The target is BamE, an outer membrane protein assembly factor from Bacteroidota: MRFKLFLGLLGVLLLQACETAPKLDNFDSEAWKADRRACQGQREMLVASLYKQRERLKGLNQGQIQLLLGKPDKQRLYERNQKFYYYYLKQGDHCQEAPAEKKMEAEKMLQIRISAVDMAVELSFPKEYNK

The starting design is a 94-residue minibinder: SYRYRDFYYYYRRGNRRELRRELRRLAREVLRRFHRRIDEEIEKFLEDLLEDMLEVLDVMKDKINSPEDFDRVVDRQLDAFVRRYREFERYRRD

This is the structural model for those sequences.
Amino acid sequence: MRFKLFLGLLGVLLLQACETAPKLDNFDSEAWKADRRACQGQREMLVASLYKQRERLKGLNQGQIQLLLGKPDKQRLYERNQKFYYYYLKQGDHCQEAPAEKKMEAEKMLQIRISAVDMAVELSFPKEYNK
Amino acid sequence: SYRYRDFYYYYRRGNRRELRRELRRLAREVLRRFHRRIDEEIEKFLEDLLEDMLEVLDVMKDKINSPEDFDRVVDRQLDAFVRRYREFERYRRD
């Protein structure tokens, strides 16, 4: 146990200089991240590719998700030290200068549930992408 | 090598009860390096995180195709488990 953890830690230290998320096919991660809150329309053009590859995000930790998708547009604590990351997918009222924050439209966002052991375990897309 | 060999065997065969038993034993071994006794609060902490560890292994079934893959995922989970335990312990002291 301890020896394996020590070797794993050493390997992590070597990878820290080169830490990366997995690369997704035909997915421009930089364009996604630059399109904060989906207000430039770029995420909408990228979401089909992300949806097709959504299973590849399972098992990624918070840092890897953020390397791939950027800082979540919103996050919420969930029971037993879990959390949700939310990403807007389309332009909308939230892009206004004084966005309405009265209601969070989770049904219109990508939702990622992150377990208490810091690994993504569930991704939920709005129903219009289930095809 | 495969220090979790029995665990991986149970995992591949779908022996969830046996896998849970072995993962619980492993997590207890980790906790005993911090405390000589595991009280009720620590036991509850362990059982909650054990369920999270099992869930991760379930959702990653298509990505865990070797004992080495399994060891890597479990080692990462144990790393996170220790971090969560340190936060839990700090909170208990307050």
């Amino acid at each position: 146990m301890r020896f394996k953890l020590f070797l794993g830690l050493l390997g992590v230290l070597l990878l820290q200089a080169c830490e990366t998320a997995p690369k997704l096919d035909n997915f421009d991660s930089e364009a996604w991240k630059a399109d904060r809150r989906a207000c430039q329309g770029q995420r909408e053009m990228l979401v089909a590719s992300l949806y097709k590859q959504r299973e590849r995000l399972k098992g990624l930790n918070q840092g890897q998700i953020q390397l791939l998708l950027g800082k979540p547009d919103k996050q919420r604590l969930y029971e037993r030290n879990q959390k949700f990351y939310y990403y807007y997918l389309k332009q909308g009222d939230h892009c206004q200068e004084a966005p309405a924050e009265k209601k969070m439209e989770a049904e219109k966002m990508l939702q990622i549930r992150i377990s208490a052991v810091d690994m993504a375990v569930e991704l939920s897309f709005p129903k219009e992408y289930n095809k | 090598s495969y220090r979790y060999r029995d665990f991986y065997y149970y995992y591949r065969r779908g022996n969830r009860r046996e896998l849970r038993r072995e993962l619980r034993r492993l997590a207890r071994e980790v906790l005993r390096r911090f405390h000589r006794r595991i009280d009720e609060e620590i036991e509850k902490f362990l059982e909650d995180l054990l369920e999270d560890m099992l869930e991760v292994l379930d959702v990653m079934k298509d990505k865990i195709n070797s004992p080495e893959d399994f060891d890597r995922v479990v080692d990462r989970q144990l790393d996170a488990f220790v971090r969560r335990y340190r936060e839990f312990e700090r909170y208990r002291r307050d």

The target's site centres on Arg113 to Val121, strand segments joined by a loop at Ala116 and Val117. It also takes in Arg80 to Gln82, helical Glu55 and Arg56, and loop residues Lys58 and Gly59. The binder meets it mainly with helices 3 and 4. All structures and outcomes here are computed, and none is measured. Each trial makes replacements in the binder, starting from the best design so far.

How does the first trial, Glu55→Trp with Val56→Phe, compare with the starting design? It is predicted to do far worse. In helix 3, binder Glu55 forms a salt bridge with target Arg113 and rests against target Val121, while binder Val56 touches target Met119. The variant cannot be placed reliably on the target. Lost charge pairing and crowding by the aromatic rings are both plausible causes.

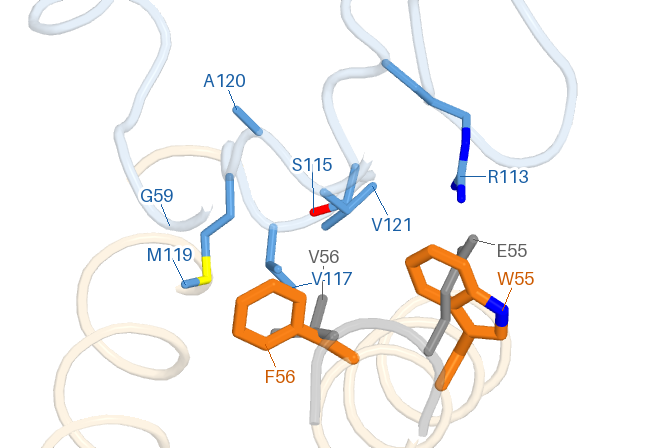
Glu55→Trp and Val56→Phe near target Arg113, Met119 and Val121, with old side chains gray, new ones orange and target residues blue. Only one of the repeated predictions is pictured each time, with dashes for its possible hydrogen bonds; the text follows the consensus of the predictions, so the two can differ.

Do Glu55→Arg and Arg84→Leu help or harm binding? They harm it greatly in the prediction, leaving no dependable bound structure. Arginine at 55 would face the like charge of target Arg113. In helix 4, binder Arg84 hydrogen-bonds to the backbone of target Asn81 and Ala116, which a leucine side chain cannot do. Either replacement could be responsible.

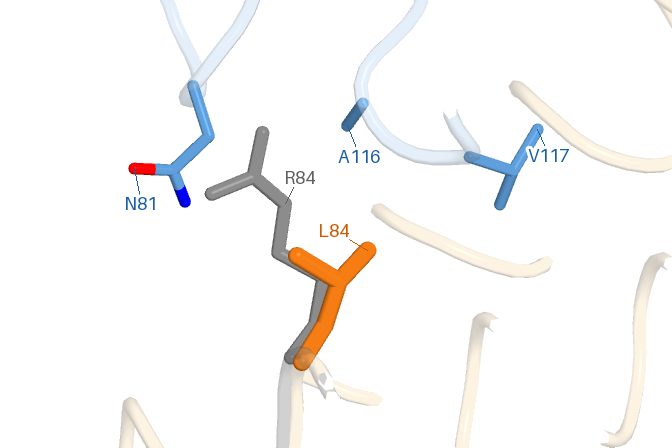
Arg84→Leu near target Asn81, Ala116 and Val117, with the variant laid onto the earlier design's pose.

Do Arg33→Gln and Met53→Ile leave binding intact? No, they are predicted to impair it. Glutamine removes a like-charge encounter between helix 2 and target Arg2 but finds no lasting partner. At binder position 53, in helix 3, both side chains only graze target Val117. The binder shifts, with its Val59 gaining target Lys58 and its Lys63 losing target Arg56. These contacts do not clearly explain the decline.

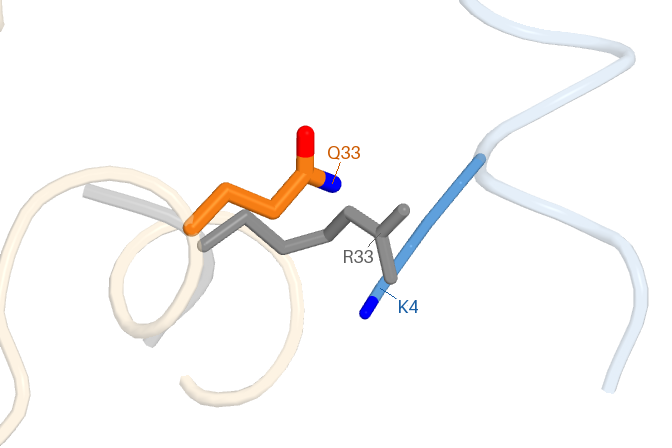
Arg33→Gln near target Lys4, with the old binder laid onto the new pose.

With Asp48→Glu and Asp71→Glu, does the binder hold on any differently? Not really: the predicted hold is about the same. Both replacements keep the negative charge and lengthen the side chain. In helix 3, Glu48 lies against target Arg80, which aspartate only brushes, and the pose moves. Position 71, in helix 4, has no regular contact either way. The best design so far is unchanged.

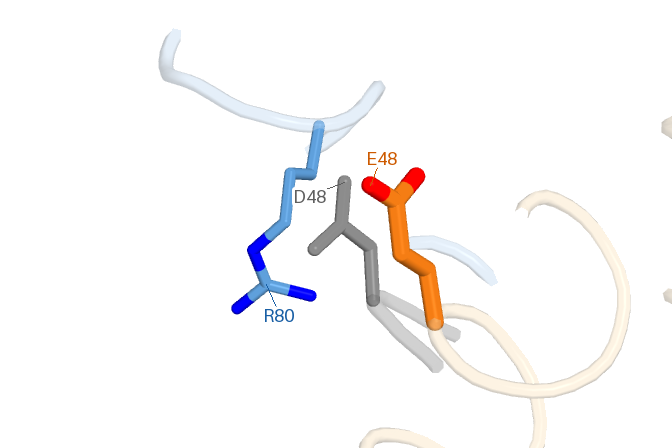
Asp48→Glu beside target Arg80.

Do Glu55→Ser and Ala80→Met weaken the interaction? Yes, severely, according to the prediction, and no trustworthy pose emerges. Serine is short and neutral, so it cannot reproduce the salt bridge to target Arg113. Binder Ala80, in helix 4, sits against target Val117, where methionine may be too long. The trial cannot separate these effects.

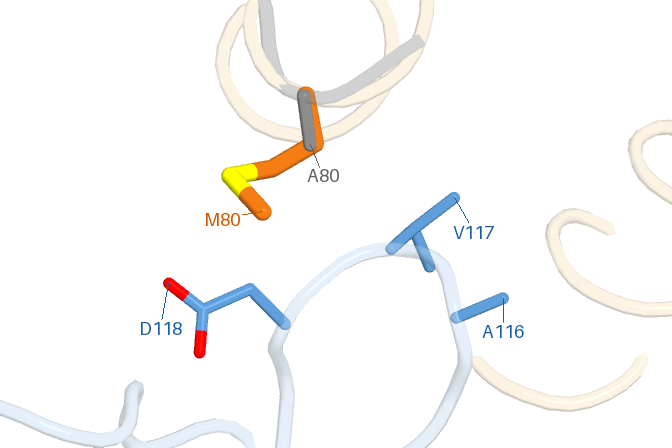
Ala80→Met near target Ala116, Val117 and Asp118, with the variant laid onto the earlier design's pose.

How do Arg3→Lys and Tyr4→His fare against the best design so far? They probably match it, and are not kept. Both lie in the binder's opening loop. Arg3 comes near the like charge of target Lys4, but after a shift in pose neither new residue touches the target consistently, and Tyr4 has no stable contact to lose. This loop seems to contribute little.

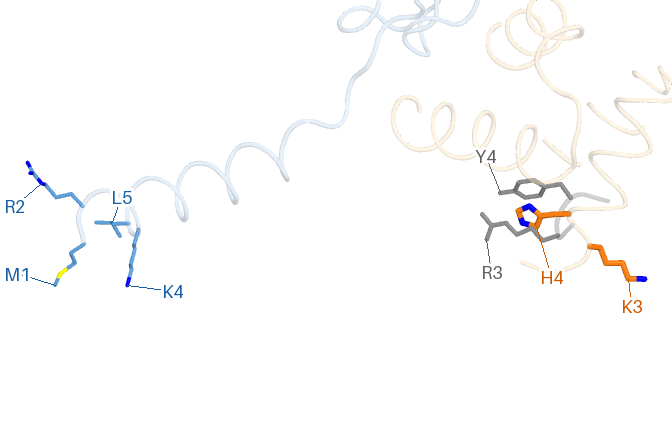
Arg3→Lys and Tyr4→His near target Met1, Arg2, Lys4 and Leu5.

Is binding helped or harmed by Glu55→Ile with Lys63→Glu? The prediction is heavy harm, with no reliable placement of the binder. Isoleucine might suit target Val121 but offers Arg113 no charge. Binder Lys63, in helix 3, touches target Arg56 and donates hydrogen bonds to the backbone of target Glu55 and Lys58. Glutamate cannot donate them, so polar links are probably lost at both positions.

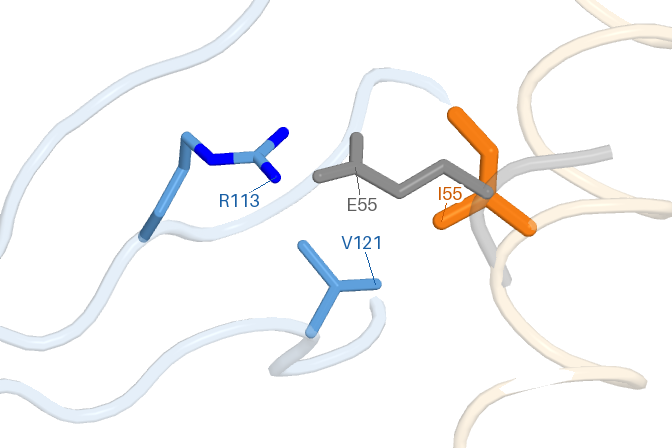
Glu55→Ile near target Arg113 and Val121.

Does binding survive Val56→Phe with Ala80→Val? It is predicted to suffer badly, and the bound arrangement is uncertain. Both replacements add bulk where small binder residues meet the target, at Met119 and Val117 respectively. Phe56 has now appeared in two poor variants, suggesting that its ring does not fit, although its partners may share the blame.

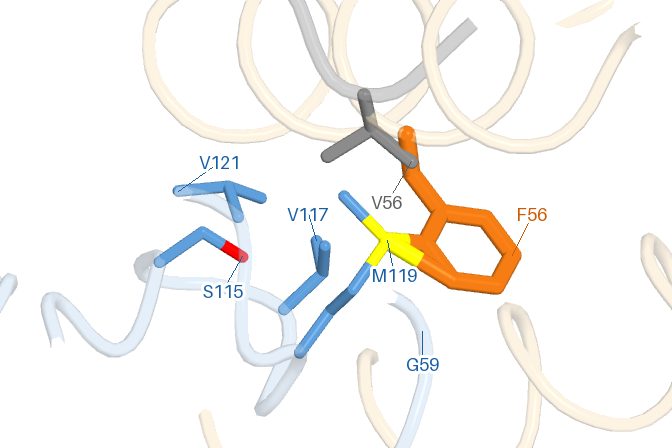
Val56→Phe near target Gly59, Val117, Met119 and Val121.

If we swap in Lys63→Glu and Asp75→Asn, does the binder's hold change? Yes, it is predicted to lose much of its hold, and no convincing complex forms. Binder Asp75, in helix 4, has no persistent target contact, so suspicion falls on position 63. An acid there is a poor partner for backbone carbonyl oxygens, which readily accept hydrogen bonds from lysine.

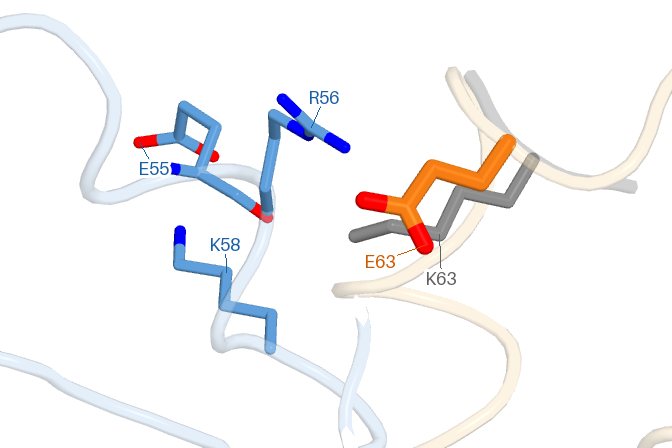
Lys63→Glu near target Glu55, Arg56 and Lys58.

Is the interaction weakened by Asp52→Ala and Arg76→Ala? No, it is predicted to tighten, and this becomes the best design so far. In helix 3, Ala52 gives up the salt bridge to target Arg80 but still nestles against target Ala116 and Val117. In helix 4, Ala76 keeps only a faint touch on target Met119. The binder resettles: its Val59 reaches target Lys58, and its Arg84 pairs with target Asp118, though also nearing positive Lys83. Trimming charged side chains beside a hydrophobic patch may allow a better fit.

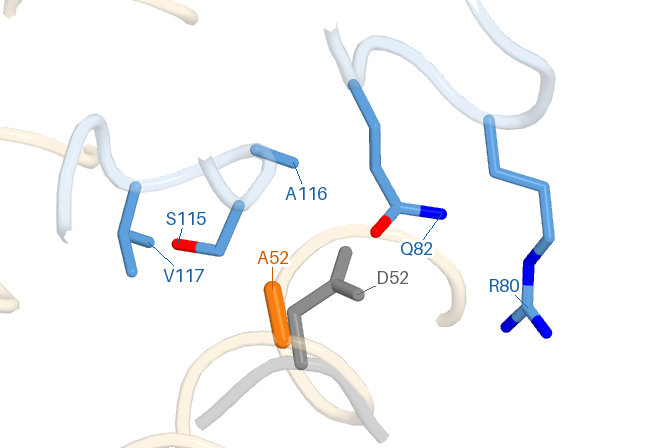
Asp52→Ala near target Arg80, Ala116 and Val117.

Where do Gln77→Met and Asp79→Arg stand against that design? They probably outperform it, and both are carried forward. In helix 4, Gln77 touches target Met119, whereas methionine spans Met119 and Val117, a natural match of nonpolar surfaces. Position 79 stays out of steady contact, though its charge reversal could matter. Binder Arg84 no longer sits near target Lys83, while binder Ala52 loses target Ala116 and binder Lys63 loses its bond to target Lys58.

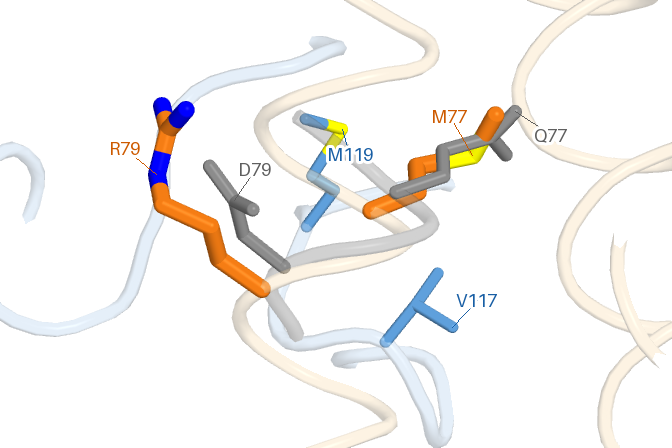
Gln77→Met and Asp79→Arg, shown with target Val117 and Met119.

Do Leu49→Phe and Glu55→Gln help or hurt? They hurt predicted binding a great deal. In helix 3, Phe49 presses on target Val117, which leucine now only skims. Binder Ala52 regains target Ala116, and binder Lys63 trades packing on target Arg56 for further backbone bonds. Gln55 still touches target Val121, but its link to Arg113 is only a hydrogen bond. Since every replacement of binder Glu55 has accompanied a steep decline, the lost charge is the likeliest cause, though Phe49 may contribute.

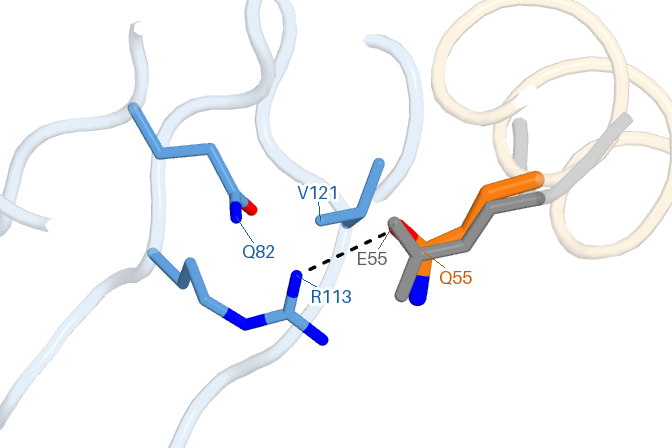
Glu55→Gln near target Gln82, Arg113 and Val121.

Do Leu49→Met and Ala80→Val preserve binding? Yes, and they are predicted to improve it, giving a new best design so far. Met49 rests on target Ala116 in place of leucine's light touch on Val117. Binder Val80 keeps target Val117 and extends to Asp118. Binder Ala52 recovers target Ala116, and binder Arg84 is salt-bridged to target Asp118. Modest nonpolar side chains seem to fill the space around this loop. Valine's place in this design also points to Phe56 as the trouble in their earlier pairing.

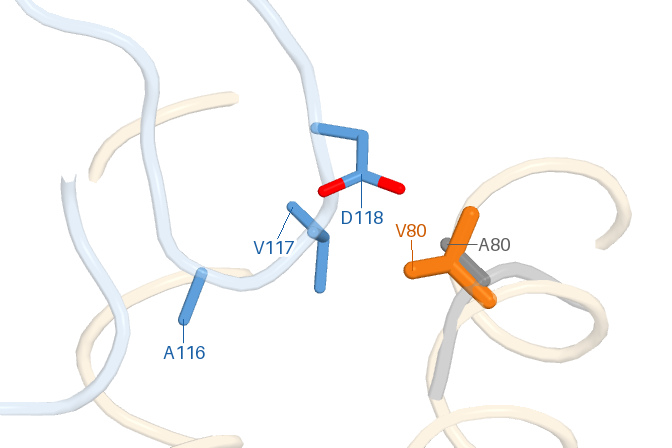
Ala80→Val beside target Ala116, Val117 and Asp118.

Does the binder grip differently with Met53→Phe and Val80→Ile? Yes, its predicted grip loosens. Phe53 makes fuller contact with target Val117 than methionine does, but Ile80 keeps only Val117 and loses Asp118. Binder Ala52 slips off target Ala116, while binder Lys63 regains the backbone of target Lys58. Position 80 may have room for no more than valine. However, both replacements of Met53 accompany declines, so that position may matter too.

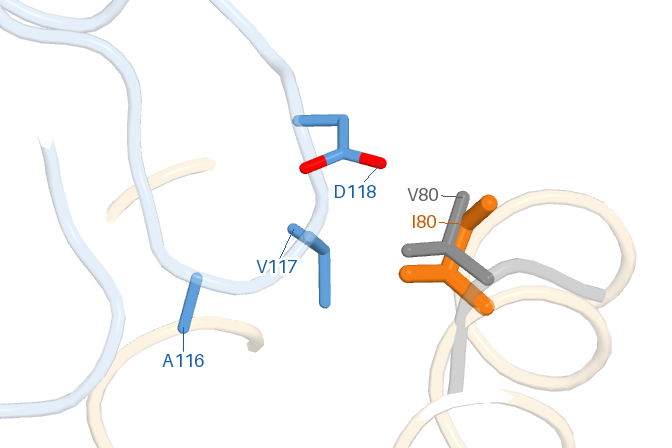
Val80→Ile beside target Ala116, Val117 and Asp118.

Do Asp48→Tyr and Val59→Tyr loosen the interaction? Yes, the predicted weakening is large. Tyr48 keeps contact with target Arg80 and adds a hydrogen bond to Asn81. In helix 3, binder Val59 touches target Lys58 and Val121, and tyrosine spreads further onto Ala120, Glu122 and Leu123. Yet the pose shifts, separating binder Ala52 from target Ala116 and breaking the salt bridge between binder Arg84 and target Asp118. The rings may gain surface at the edges by displacing the centre.

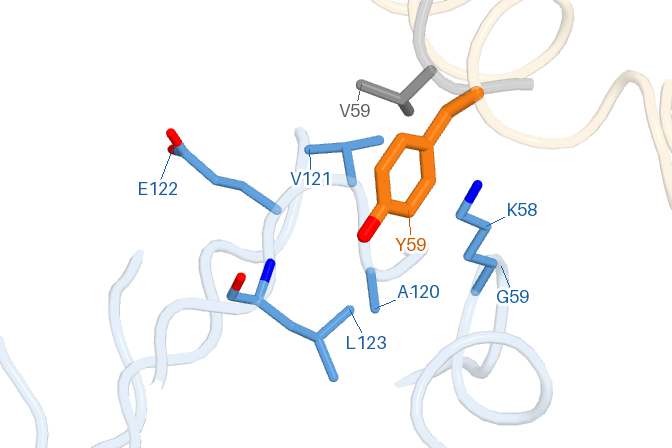
Val59→Tyr near target Lys58, Ala120, Val121, Glu122 and Leu123.

How do Met77→Arg and Arg84→Met compare with the best design so far? They probably fall far short of it. Arg77 retains contact with target Val117 and Met119 and adds hydrogen bonds to the backbone of Val117 and Asp118. Met84 still touches target Asn81 but forfeits the Ala116 backbone bond and the Asp118 salt bridge. Binder Met60 gains target Met119, while binder Ala52 loses target Ala116 and binder Lys63 loses its bond to target Glu55. Losing Arg84's polar links may be costly, as may putting a charge on the hydrophobic patch.

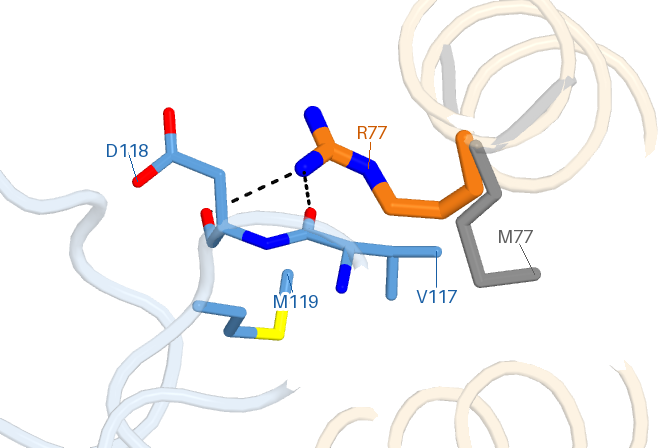
Met77→Arg near target Val117, Asp118 and Met119, with the old binder laid onto the new pose.

The best design overall carries Leu49→Met, Asp52→Ala, Arg76→Ala, Gln77→Met, Asp79→Arg and Ala80→Val. It is predicted to be far better than the start, with a confidently modelled interface: SYRYRDFYYYYRRGNRRELRRELRRLAREVLRRFHRRIDEEIEKFLEDMLEAMLEVLDVMKDKINSPEDFDRVVDAMLRVFVRRYREFERYRRD

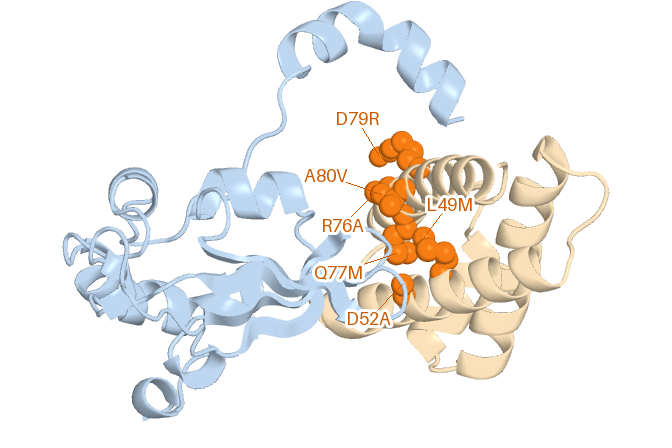
The whole final complex, with the target pale blue, the binder pale orange and side chains that differ from the start as orange spheres.

For this target, the predictions favor a close-fitting nonpolar centre bordered by matched polar groups, though paired replacements leave each position's share uncertain. Target Ala116, Val117, Met119 and Val121 suit small or flexible binder residues: methionine at 49 and 77, alanine at 52, and valine at 56, 59 and 80. Around them, the favored binder has glutamate at 55 for target Arg113, lysine at 63 for the backbone of target Glu55, and arginine at 84 for the backbone of target Ala116 and for Asp118, which binder Arg83 also salt-bridges in the final design.

The predictions argue against removing the charges at binder positions 55, 63 and 84, placing aromatic rings at 49, 53, 56 or 59, and going beyond valine at 80. They favor a good fit around the target's Ala116 and Val117 loop over extra contact for its own sake.